# Editing an antibody Fv against a bacterial YCII-related domain-containing protein

The target, a bacterial YCII-related domain-containing protein: MARAQLLQFIYTLEPVRPEVVTDPNVWTEKDEQTFQRHWAYLSKATEEGIVILAGRAQDGQGPAICVFEAKSEAEARTFMESDPFVAEGFARARLHPFRVALQRKQKI

The starting Fv, numbered sequentially along each chain: VH: QVQLKESGPGLVQPSQTLSLTCTVSGFSLSSVRRNWVRQATGRGLEWMGGVGSDGDAIYNSALKSRLTITRDTSKSQVFLKMHSLQSEDTATYYCARTVSLFMDKEYIMTAWGQGTTVTVSS VL: DIQMTQSPASLSASLGETVTIECRASEDILGGLAWYQQKPGKSPQLLIYNTVQLVTGVPSRFSGSGSGTQYSLKINSLQSEDVASYFCQHYEEYPWTFGGGTKLELK

Predicted starting complex, target first:
């Protein structure tokens, strides 16, 4: 039996306050709590196979991204907006339909 | 600014249990993780372990059998207890705070206490 | 456990020189590396995280580089206030470990 067809999406994250990317000393207690919820949200989604890859550029300039699967654009938007970084106003997000063209096997 | 201060005995005898307290002031009451790091004279730094905001503790495997790290958020305190002290446990003990980085679980130690020196002598 | 090997253990240099401190990890740490400065009699202070990112207030004469298992701290145009011990630290997995340190002194 074939699996249900899933579509792929990417969302980017841009912090409302850019300095949180480059200066760890500006993080507030609220910021750290929001991060904890965000980390839990994406970690669970990754374990469940919803998130294919999440990461960020390490140079303080490039994007932060989440690549994931959903049944529809509406479901994908709900997933993105439920990310605590987005829902709690820590970051702005933009959703795009996406295609994972190449992916290596996980390192052994 | 976040301020961390270690307190405890300066001198202990072998085989006794070390008890240290790290007291935190400023906005870091909910810091993601508080760590204990020690530095013996003439040796490098050793991460001992840390405890998260939820009380979950992670330990250096070399010390795990005799080390307990706990926290009391109502008093902004983190505790270290280490059993079976020996002379090699003579060191300066630091409390250090980690923070999370944007969209990445980074455990960098951005704020350090001044350290407390513990001497283990017979 | 990931072991960090730091070299040299000590280093003497003149004002205005460029110095480099090396740090090798026993396994790939994926850029999860920090550099700390510890001035005499003081606690360590974070200089650099994520291999290359300077903490706010750190002079631009400090820079970090590397990937995989090989990492470096570079100090251009050495100043007297740079006299300190320097430590690398990985945070890729537990336990977190430090390099053995490099004591930097003026000639």
């Amino acid at each position: 039996m074939a699996r249900a067809q899933l579509l792929q999406f990417i969302y980017t994250l841009e912090p409302v306050r850019p300095e949180v990317v480059t200066d760890p000393n500006v993080w507030t207690e609220k910021d750290e709590q929001t991060f904890q919820r965000h980390w839990a949200y994406l970690s669970k989604a990754t374990e469940e196979g919803i998130v294919i890859l999440a990461g960020r550029a390490q140079d303080g300039q490039g994007p932060a991204i989440c690549v994931f699967e959903a049944k529809s654009e509406a479901e994908a938007r709900t997933f993105m907006e439920s990310d605590p970084f987005v829902a709690e106003g820590f970051a702005r997000a933009r959703l795009h339909p996406f295609r994972v063209a190449l992916q290596r096997k996980q390192k052994i | 600014q976040v301020q961390l201060k270690e307190s405890g005995p300066g001198l202990v005898q072998p085989s006794q249990t070390l008890s240290l307290t790290c007291t935190v002031s400023g906005f870091s009451l909910s810091s993601v993780r508080r760590n204990w790091v020690r530095q013996a004279t003439g040796r490098g730094l050793e991460w001992m372990g840390g405890v998260g905001s939820d009380g979950d503790a992670i330990y250096n495997s070399a010390l795990k059998s005799r080390l307990t790290i706990t926290r009391d958020t109502s008093k902004s305190q983190v505790f270290l207890k280490m059993h079976s002290l020996q002379s090699e446990d003579t060191a300066t003990y630091y409390c250090a705070r980690t923070v999370s980085l944007f969209m990445d679980k980074e455990y960098i130690m951005t704020a350090w206490g001044q350290g407390t020196t513990v001497t283990v002598s017979s | 456990d990931i072991q960090m090997t730091q070299s040299p253990a000590s280093l003497s240099a003149s004002l205005g020189e460029t110095v480099t401190i090396e740090c090798r990890a026993s396994e790939d740490i994926l850029g999860g590396l920090a550099w700390y400065q510890q001035k005499p009699g003081k606690s360590p202070q974070l200089l650099i995280y994520n291999t290359v990112q300077l903490v706010t207030g750190v002079p631009s004469r400090f820079s970090g580089s590397g990937s995989g298992t090989q990492y470096s701290l570079k100090i251009n145009s050495l100043q007297s206030e740079d006299v300190a011990s320097y430590f690398c630290q990985h945070y890729e997995e537990y336990p977190w470990t430090f390099g053995g340190g490099t004591k930097l002194e003026l000639k």

Every structure and binding outcome here is a computational prediction, not a measurement.

1. We begin with heavy S53F/S100P/L101Q and light G32Y. In CDR-H3, S100 touches target F35 and L101 touches target P24, while heavy S53 (CDR-H2) and light G32 (CDR-L1) make no lasting contact. Predicted affinity rises sharply, and this mutant becomes the reference, the design we build on and compare against. Heavy P100 now rests against target W27, E32 and F35, heavy Q101 hydrogen-bonds to target R56, and heavy F53 meets target Q36. Light Y32 only grazes target Q58. Proline's ring plausibly suits the aromatic patch, but the edits share the credit.

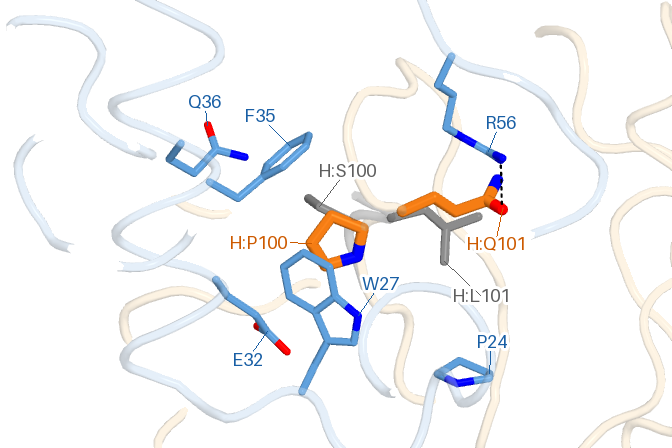
Heavy S100P/L101Q, with old side chains in gray, new ones in orange, and target residues including W27, F35 and R56 in blue. The close-ups each come from a single predicted structure, whose polar contacts are dashed; a bond that most other predictions lack is treated as absent in the text.

2. Next is light Q53I, in CDR-L2, where glutamine lies against target D59. The predicted outcome for binding is a large improvement, and the edit joins the reference. Isoleucine covers target D59 and G60, and neighboring light N50 gains a hydrogen bond to the backbone of target Q58. A branched, nonpolar side chain probably fits this loop more snugly than flexible glutamine.

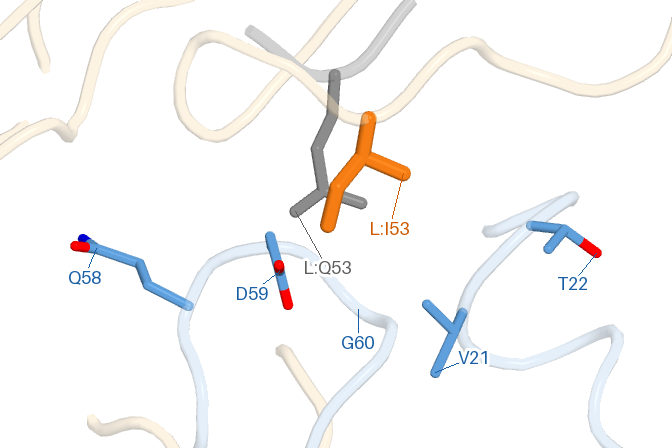
Light Q53I beside target V21, Q58, D59 and G60.

3. Consider heavy S31R/P100S/Y107K. Heavy S31, in CDR-H1, skims target E29 and E32. In CDR-H3, P100 sits against target W27, E32 and F35, while Y107 touches target F35 and hydrogen-bonds to Q36. Together these edits are predicted to disfavor binding, so the reference stands. Heavy R31 and S100 form hydrogen bonds with target E29 and E32, respectively, but K107 loses the tyrosine's bond and hardly reaches target F35. The new polar contacts apparently cannot replace the two rings.

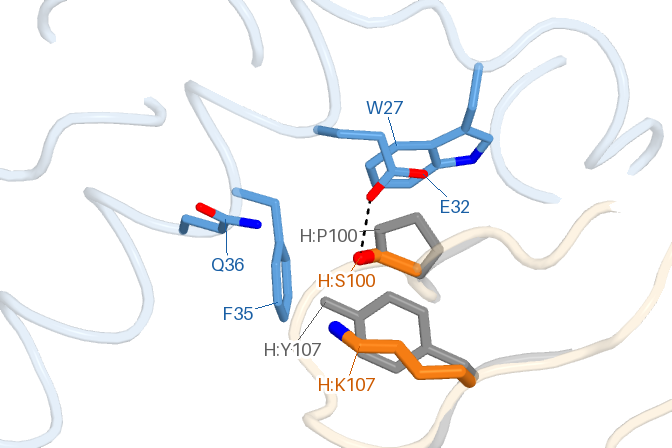
Heavy P100S/Y107K with target W27, E32, F35 and Q36.

4. Now take heavy S31R/F53Q/M103S/A111Q. Heavy S31 lies near target E29, and heavy F53 touches target Q33 and Q36. In CDR-H3, A111 brushes target N25, and M103 nestles among target residues including L13, L42, A64 and F85. This mutant is a weaker predicted hit than the reference. Heavy R31 and Q111 engage their neighbors more closely, but Q53 loosens its hold and S103 contacts only target W39. Removing methionine from its largely hydrophobic pocket is a likely cost, though it is not tested alone.

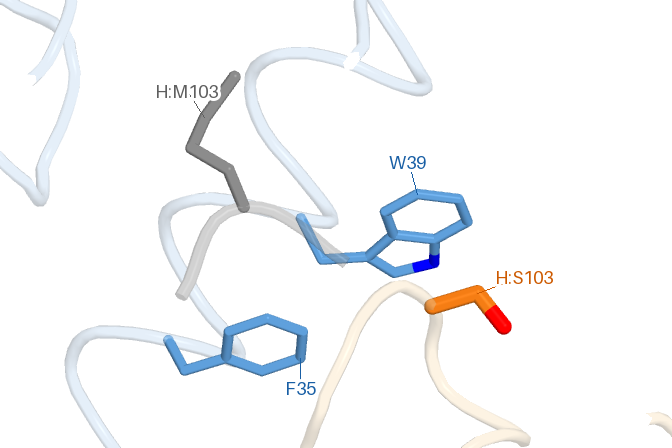
Heavy M103S near target F35 and W39, with the old binder laid onto the new pose.

5. Heavy F53Y/M109L/T110S alters the ring beside target Q33 and Q36, plus two CDR-H3 positions. Heavy M109 has no stable contact, while T110 touches target P24 and hydrogen-bonds to N25. Predicted affinity is about maintained, and we keep the reference. Heavy Y53 lies against target E32 and Q36, heavy S110 still bonds to target N25, and the leucine stays unengaged. These conservative swaps seem to preserve enough of the original chemistry.

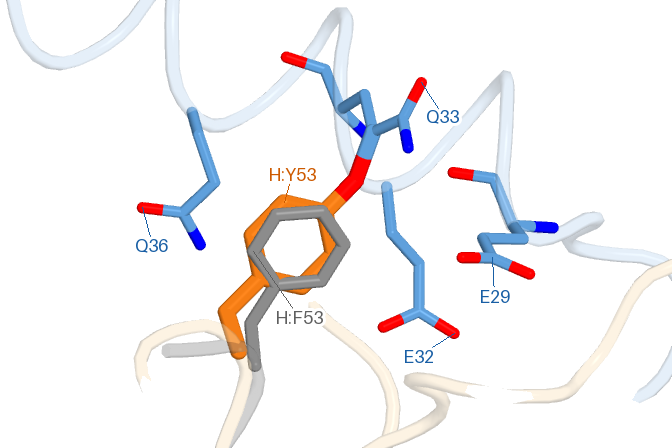
Heavy F53Y with target E29, E32, Q33 and Q36.

6. The edit light L30E falls in CDR-L1, where the leucine's backbone hydrogen-bonds to target Q58. The computed outcome for binding is essentially no change, so the reference stays. Glutamate makes the same bond, which presumably depends little on the side chain.

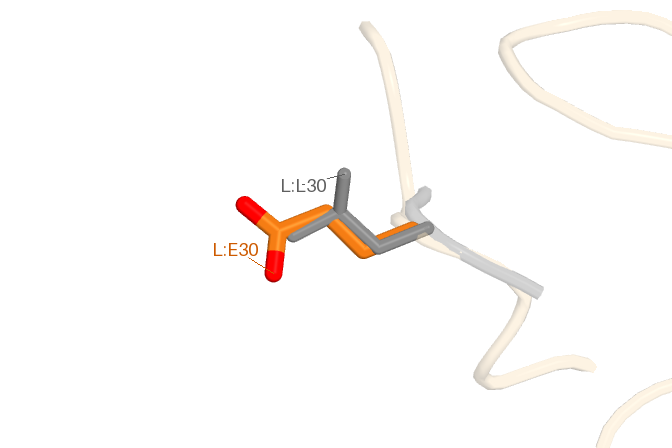
Light L30E, with no target residue near enough to be drawn.

7. We turn to light Y49Q/L54D/T56R. Framework Y49 touches target P24 and bonds to the backbone of target V21. In CDR-L2, L54 grazes target T22, while T56 hydrogen-bonds to that residue and touches target D23. This combination disfavors binding in the model and is dropped. Light Q49 bonds to target T22, which light D54 only brushes. Light R56 gains a salt bridge to target D23 but loses threonine's bonds. The charge pair may not repay the disturbed backbone hydrogen bonding.

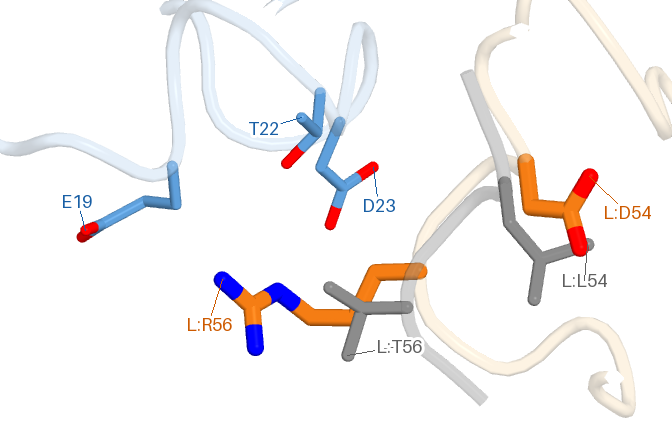
Light L54D/T56R beside target E19, T22 and D23.

8. Heavy S31K/R97N/V99I comes with light Y32N. In CDR-H3, R97 bonds to the backbone of target N25 and W27, and V99 touches target P24 and W27. Heavy S31 and light Y32 make only glancing contacts. The mutant is a far weaker predicted hit than the reference. Heavy K31 reaches target Q36 and light N32 bonds to target Q58, but heavy N97 disengages and I99 loses target P24. Asparagine is probably too short to replace arginine, which could explain part of the fall.

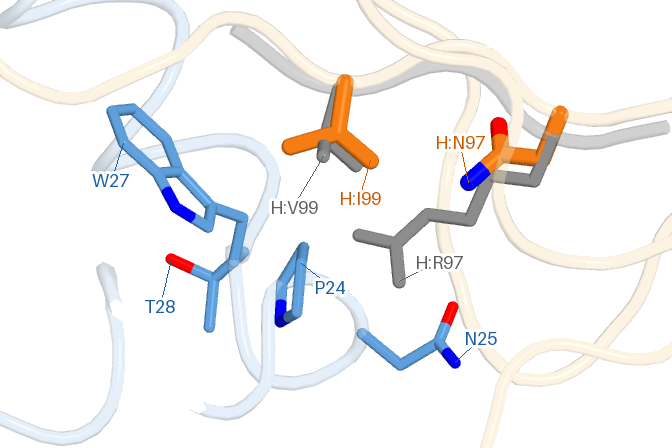
Heavy R97N/V99I with target P24, N25, W27 and T28.

9. In heavy A57L/T98V/T110A, neither A57 (CDR-H2) nor T98 (CDR-H3) has a persistent contact, while T110 touches target P24 and bonds to N25. Predicted affinity increases, and this mutant becomes the reference. Heavy A110 keeps both partners, bonding through its backbone, and L57 and V98 remain off the target. Elsewhere, heavy R33 gains a salt bridge to target E32, and heavy S31 bonds to target E29. The loops may settle differently, but the contacts do not reveal which edit is responsible.

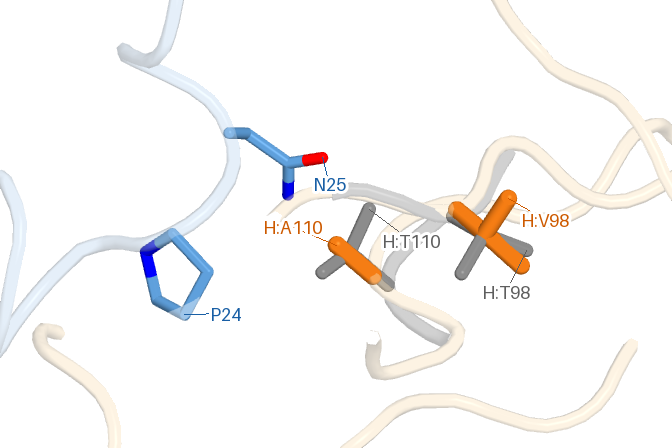
Heavy T98V/T110A with target P24 and N25.

10. Heavy S31K now comes alone, replacing a serine that bonds to target E29 through both backbone and side chain. The expected outcome for binding is little change, and the reference holds. Lysine keeps the backbone bond and lies along target E29 without forming a salt bridge, perhaps an even trade for the hydroxyl's bond.

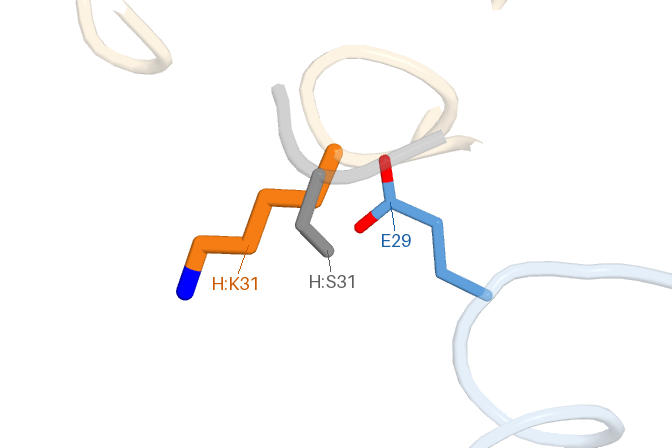
Heavy S31K beside target E29.

11. Heavy F102Y/Y107W and light Y49F exchange aromatic residues. Heavy F102, in CDR-H3, occupies a pocket that includes target L13, P15, A64, F85 and F90. Heavy Y107 bonds to target E32 and Q36, and light Y49 to target V21. These edits are predicted to disfavor binding and are not kept. Heavy Y102 stays in the pocket and bonds to the backbone of target L13, but heavy W107 and light F49 lose their predecessors' hydrogen bonds. Both those losses and burying a hydroxyl in greasy surroundings could contribute.

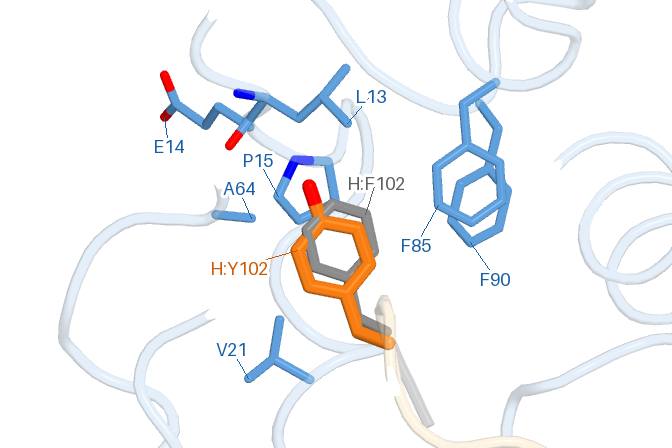
Heavy F102Y among target residues including L13, P15, F85 and F90.

12. Here light Y49F accompanies heavy F53I/P100E. Heavy F53 lies against target F35 and W39, heavy P100 against target W27, E32 and F35, and light Y49 by target V21 and P24. We get a much weaker predicted hit than the reference. Heavy I53 scarcely reaches target Q36, and light F49 again lacks the hydrogen bond. Heavy E100 bonds to target Q36 but brings negative charge close to target E32. Repulsion and lost aromatic contact are both plausible causes.

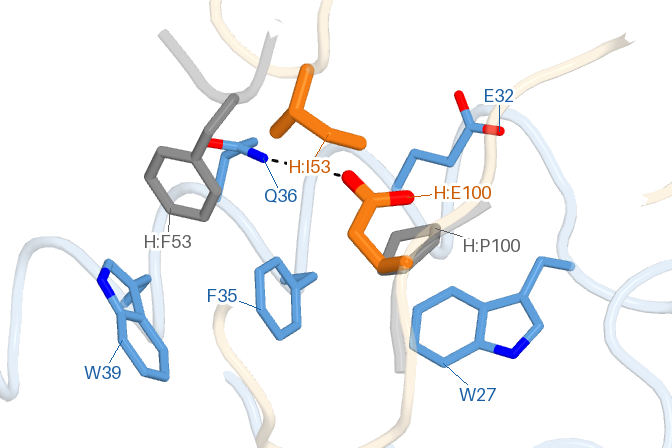
Heavy F53I/P100E with target W27, E32, F35, Q36 and W39.

13. Next come heavy S28N/F102Y and light N50R. Heavy S28 (CDR-H1) skims target E29, heavy F102 fills its pocket, and light N50 (CDR-L2) bonds to the backbone of target Q58. Predicted affinity decreases steeply, leaving the reference in place. Heavy N28 remains peripheral, while Y102 loses pocket contacts including target L13 and A64. Light R50 keeps the bond but presses against target R56. Neighboring positive charges and a poorer pocket fit may add up.

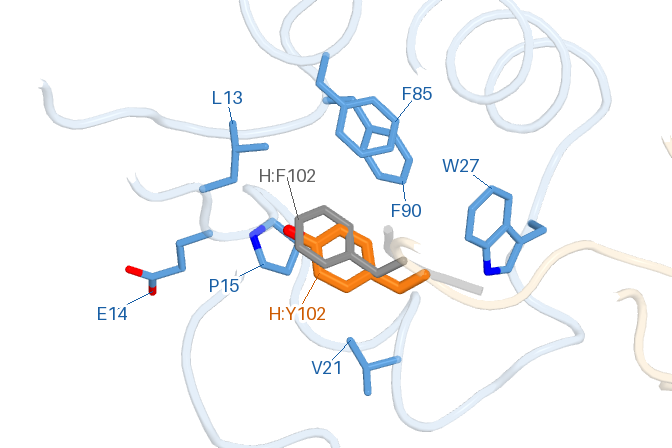
Heavy F102Y with target residues including L13, P15, V21, F85 and F90.

14. With light T56H, we replace the threonine that bonds to target T22 and touches D23. The modelled outcome for binding is no real change, and the reference is retained. Histidine gives up the side-chain bonds but preserves the backbone-to-backbone bond with target T22 and the contact with D23. That backbone pairing, absent in mutant 7, may matter more than the hydroxyl.

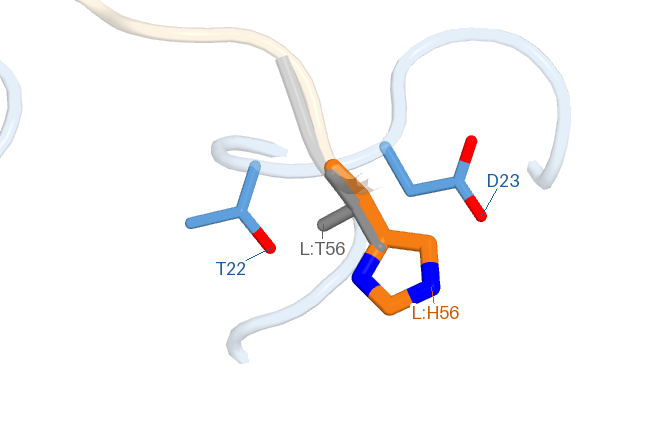
Light T56H beside target T22 and D23.

15. Light G31L adds a side chain in CDR-L1, where glycine just brushes target Q58. The edit has a roughly neutral influence on predicted binding and is not carried forward. Leucine now rests on target Q58 while light N50 loses its packing there, so one contact seems simply to replace another.

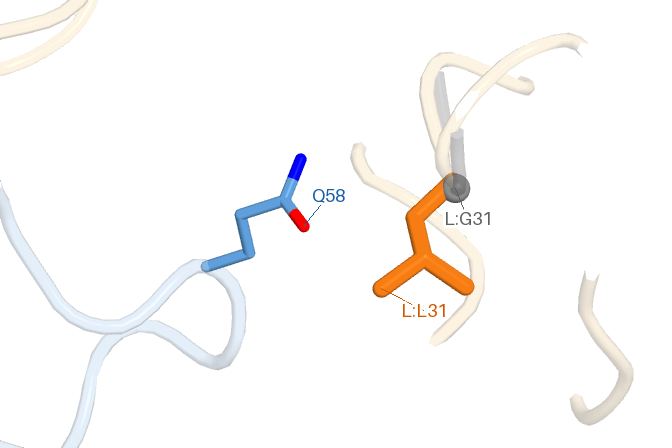
Light G31L beside target Q58.

16. Heavy D104P is combined with light Y32L/I53P. Heavy D104, in CDR-H3, touches target R56. Light Y32 grazes target Q58, and light I53 covers target V21, D59 and G60. The prediction is a far weaker hit than the reference. Heavy P104 meets target W39 instead, neither edited light residue holds a contact, and heavy F102 loses target L13 and E14. Given mutant 2, removing the isoleucine is probably costly, and the prolines may also distort their loops.

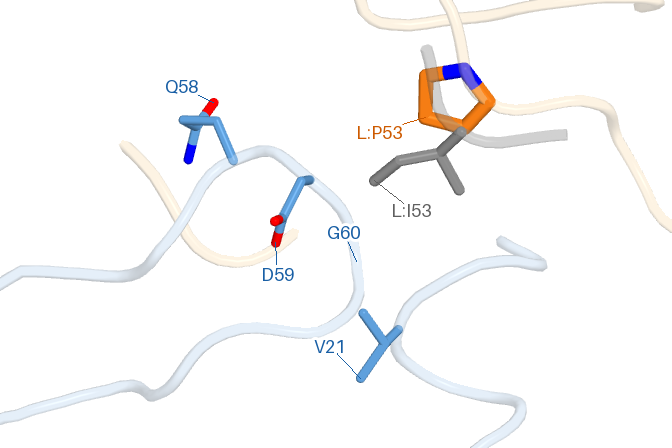
Light I53P with target V21, Q58, D59 and G60.

17. Heavy Q101W enlarges a CDR-H3 residue that only skims target W27, F35 and R56. Predicted affinity decreases, and the reference stands. Tryptophan contacts target V21, R56 and G60, but heavy V99 loses target W27, and heavy R33 and P100 lose their packing against target E32. The bulky ring appears to gain its contacts by displacing other residues.

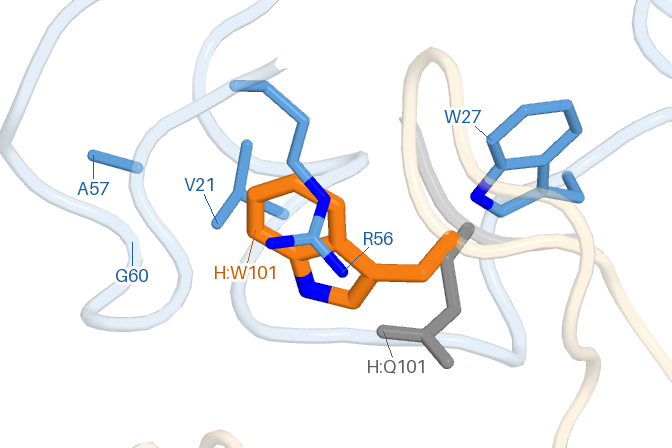
Heavy Q101W among target V21, W27, R56, A57 and G60.

The best design overall is mutant 9, carrying heavy S53F/A57L/T98V/S100P/L101Q/T110A and light G32Y/Q53I. Its interface is confidently modelled, and it is predicted to bind far better than the start.

Its sequence: VH: QVQLKESGPGLVQPSQTLSLTCTVSGFSLSSVRRNWVRQATGRGLEWMGGVGFDGDLIYNSALKSRLTITRDTSKSQVFLKMHSLQSEDTATYYCARVVPQFMDKEYIMAAWGQGTTVTVSS VL: DIQMTQSPASLSASLGETVTIECRASEDILGYLAWYQQKPGKSPQLLIYNTVILVTGVPSRFSGSGSGTQYSLKINSLQSEDVASYFCQHYEEYPWTFGGGTKLELK

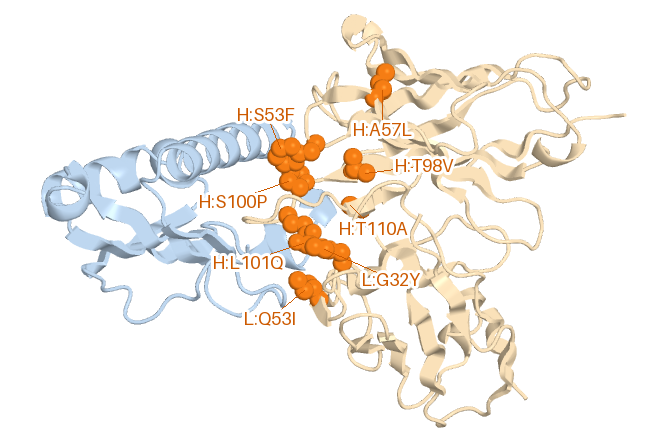
The whole final complex, with the target in pale blue, the binder in pale orange, and side chains that differ from the start as orange spheres.

So what does this target want? The predictions favor hydrophobic heavy F102 and M103 in the pocket around target L13, A64 and F85. They favor rings at heavy 53, 100 and 107, around target F35, and arginines at heavy 33 and 97 to reach target E32 and the backbone of W27. Small heavy A110 suffices beside target P24 and N25. These preferences are inferred from contacts and combined edits.

On the light chain, the clearest single preference is isoleucine at 53, against target D59 and G60. Light Y49, N50 and T56 supply hydrogen bonds to the target's backbone. Where the binder's own backbone makes a bond, at heavy 31 and light 30 and 56, the single substitutions tried are tolerated without predicted gain.

The predictions disfavor tryptophan at heavy 101, along with combinations that make the pocket residues more polar, shorten heavy R97, put proline at heavy 104 and light 53, or place like charges beside target E32 or R56. They favor adding a contact only when the surrounding fit survives it.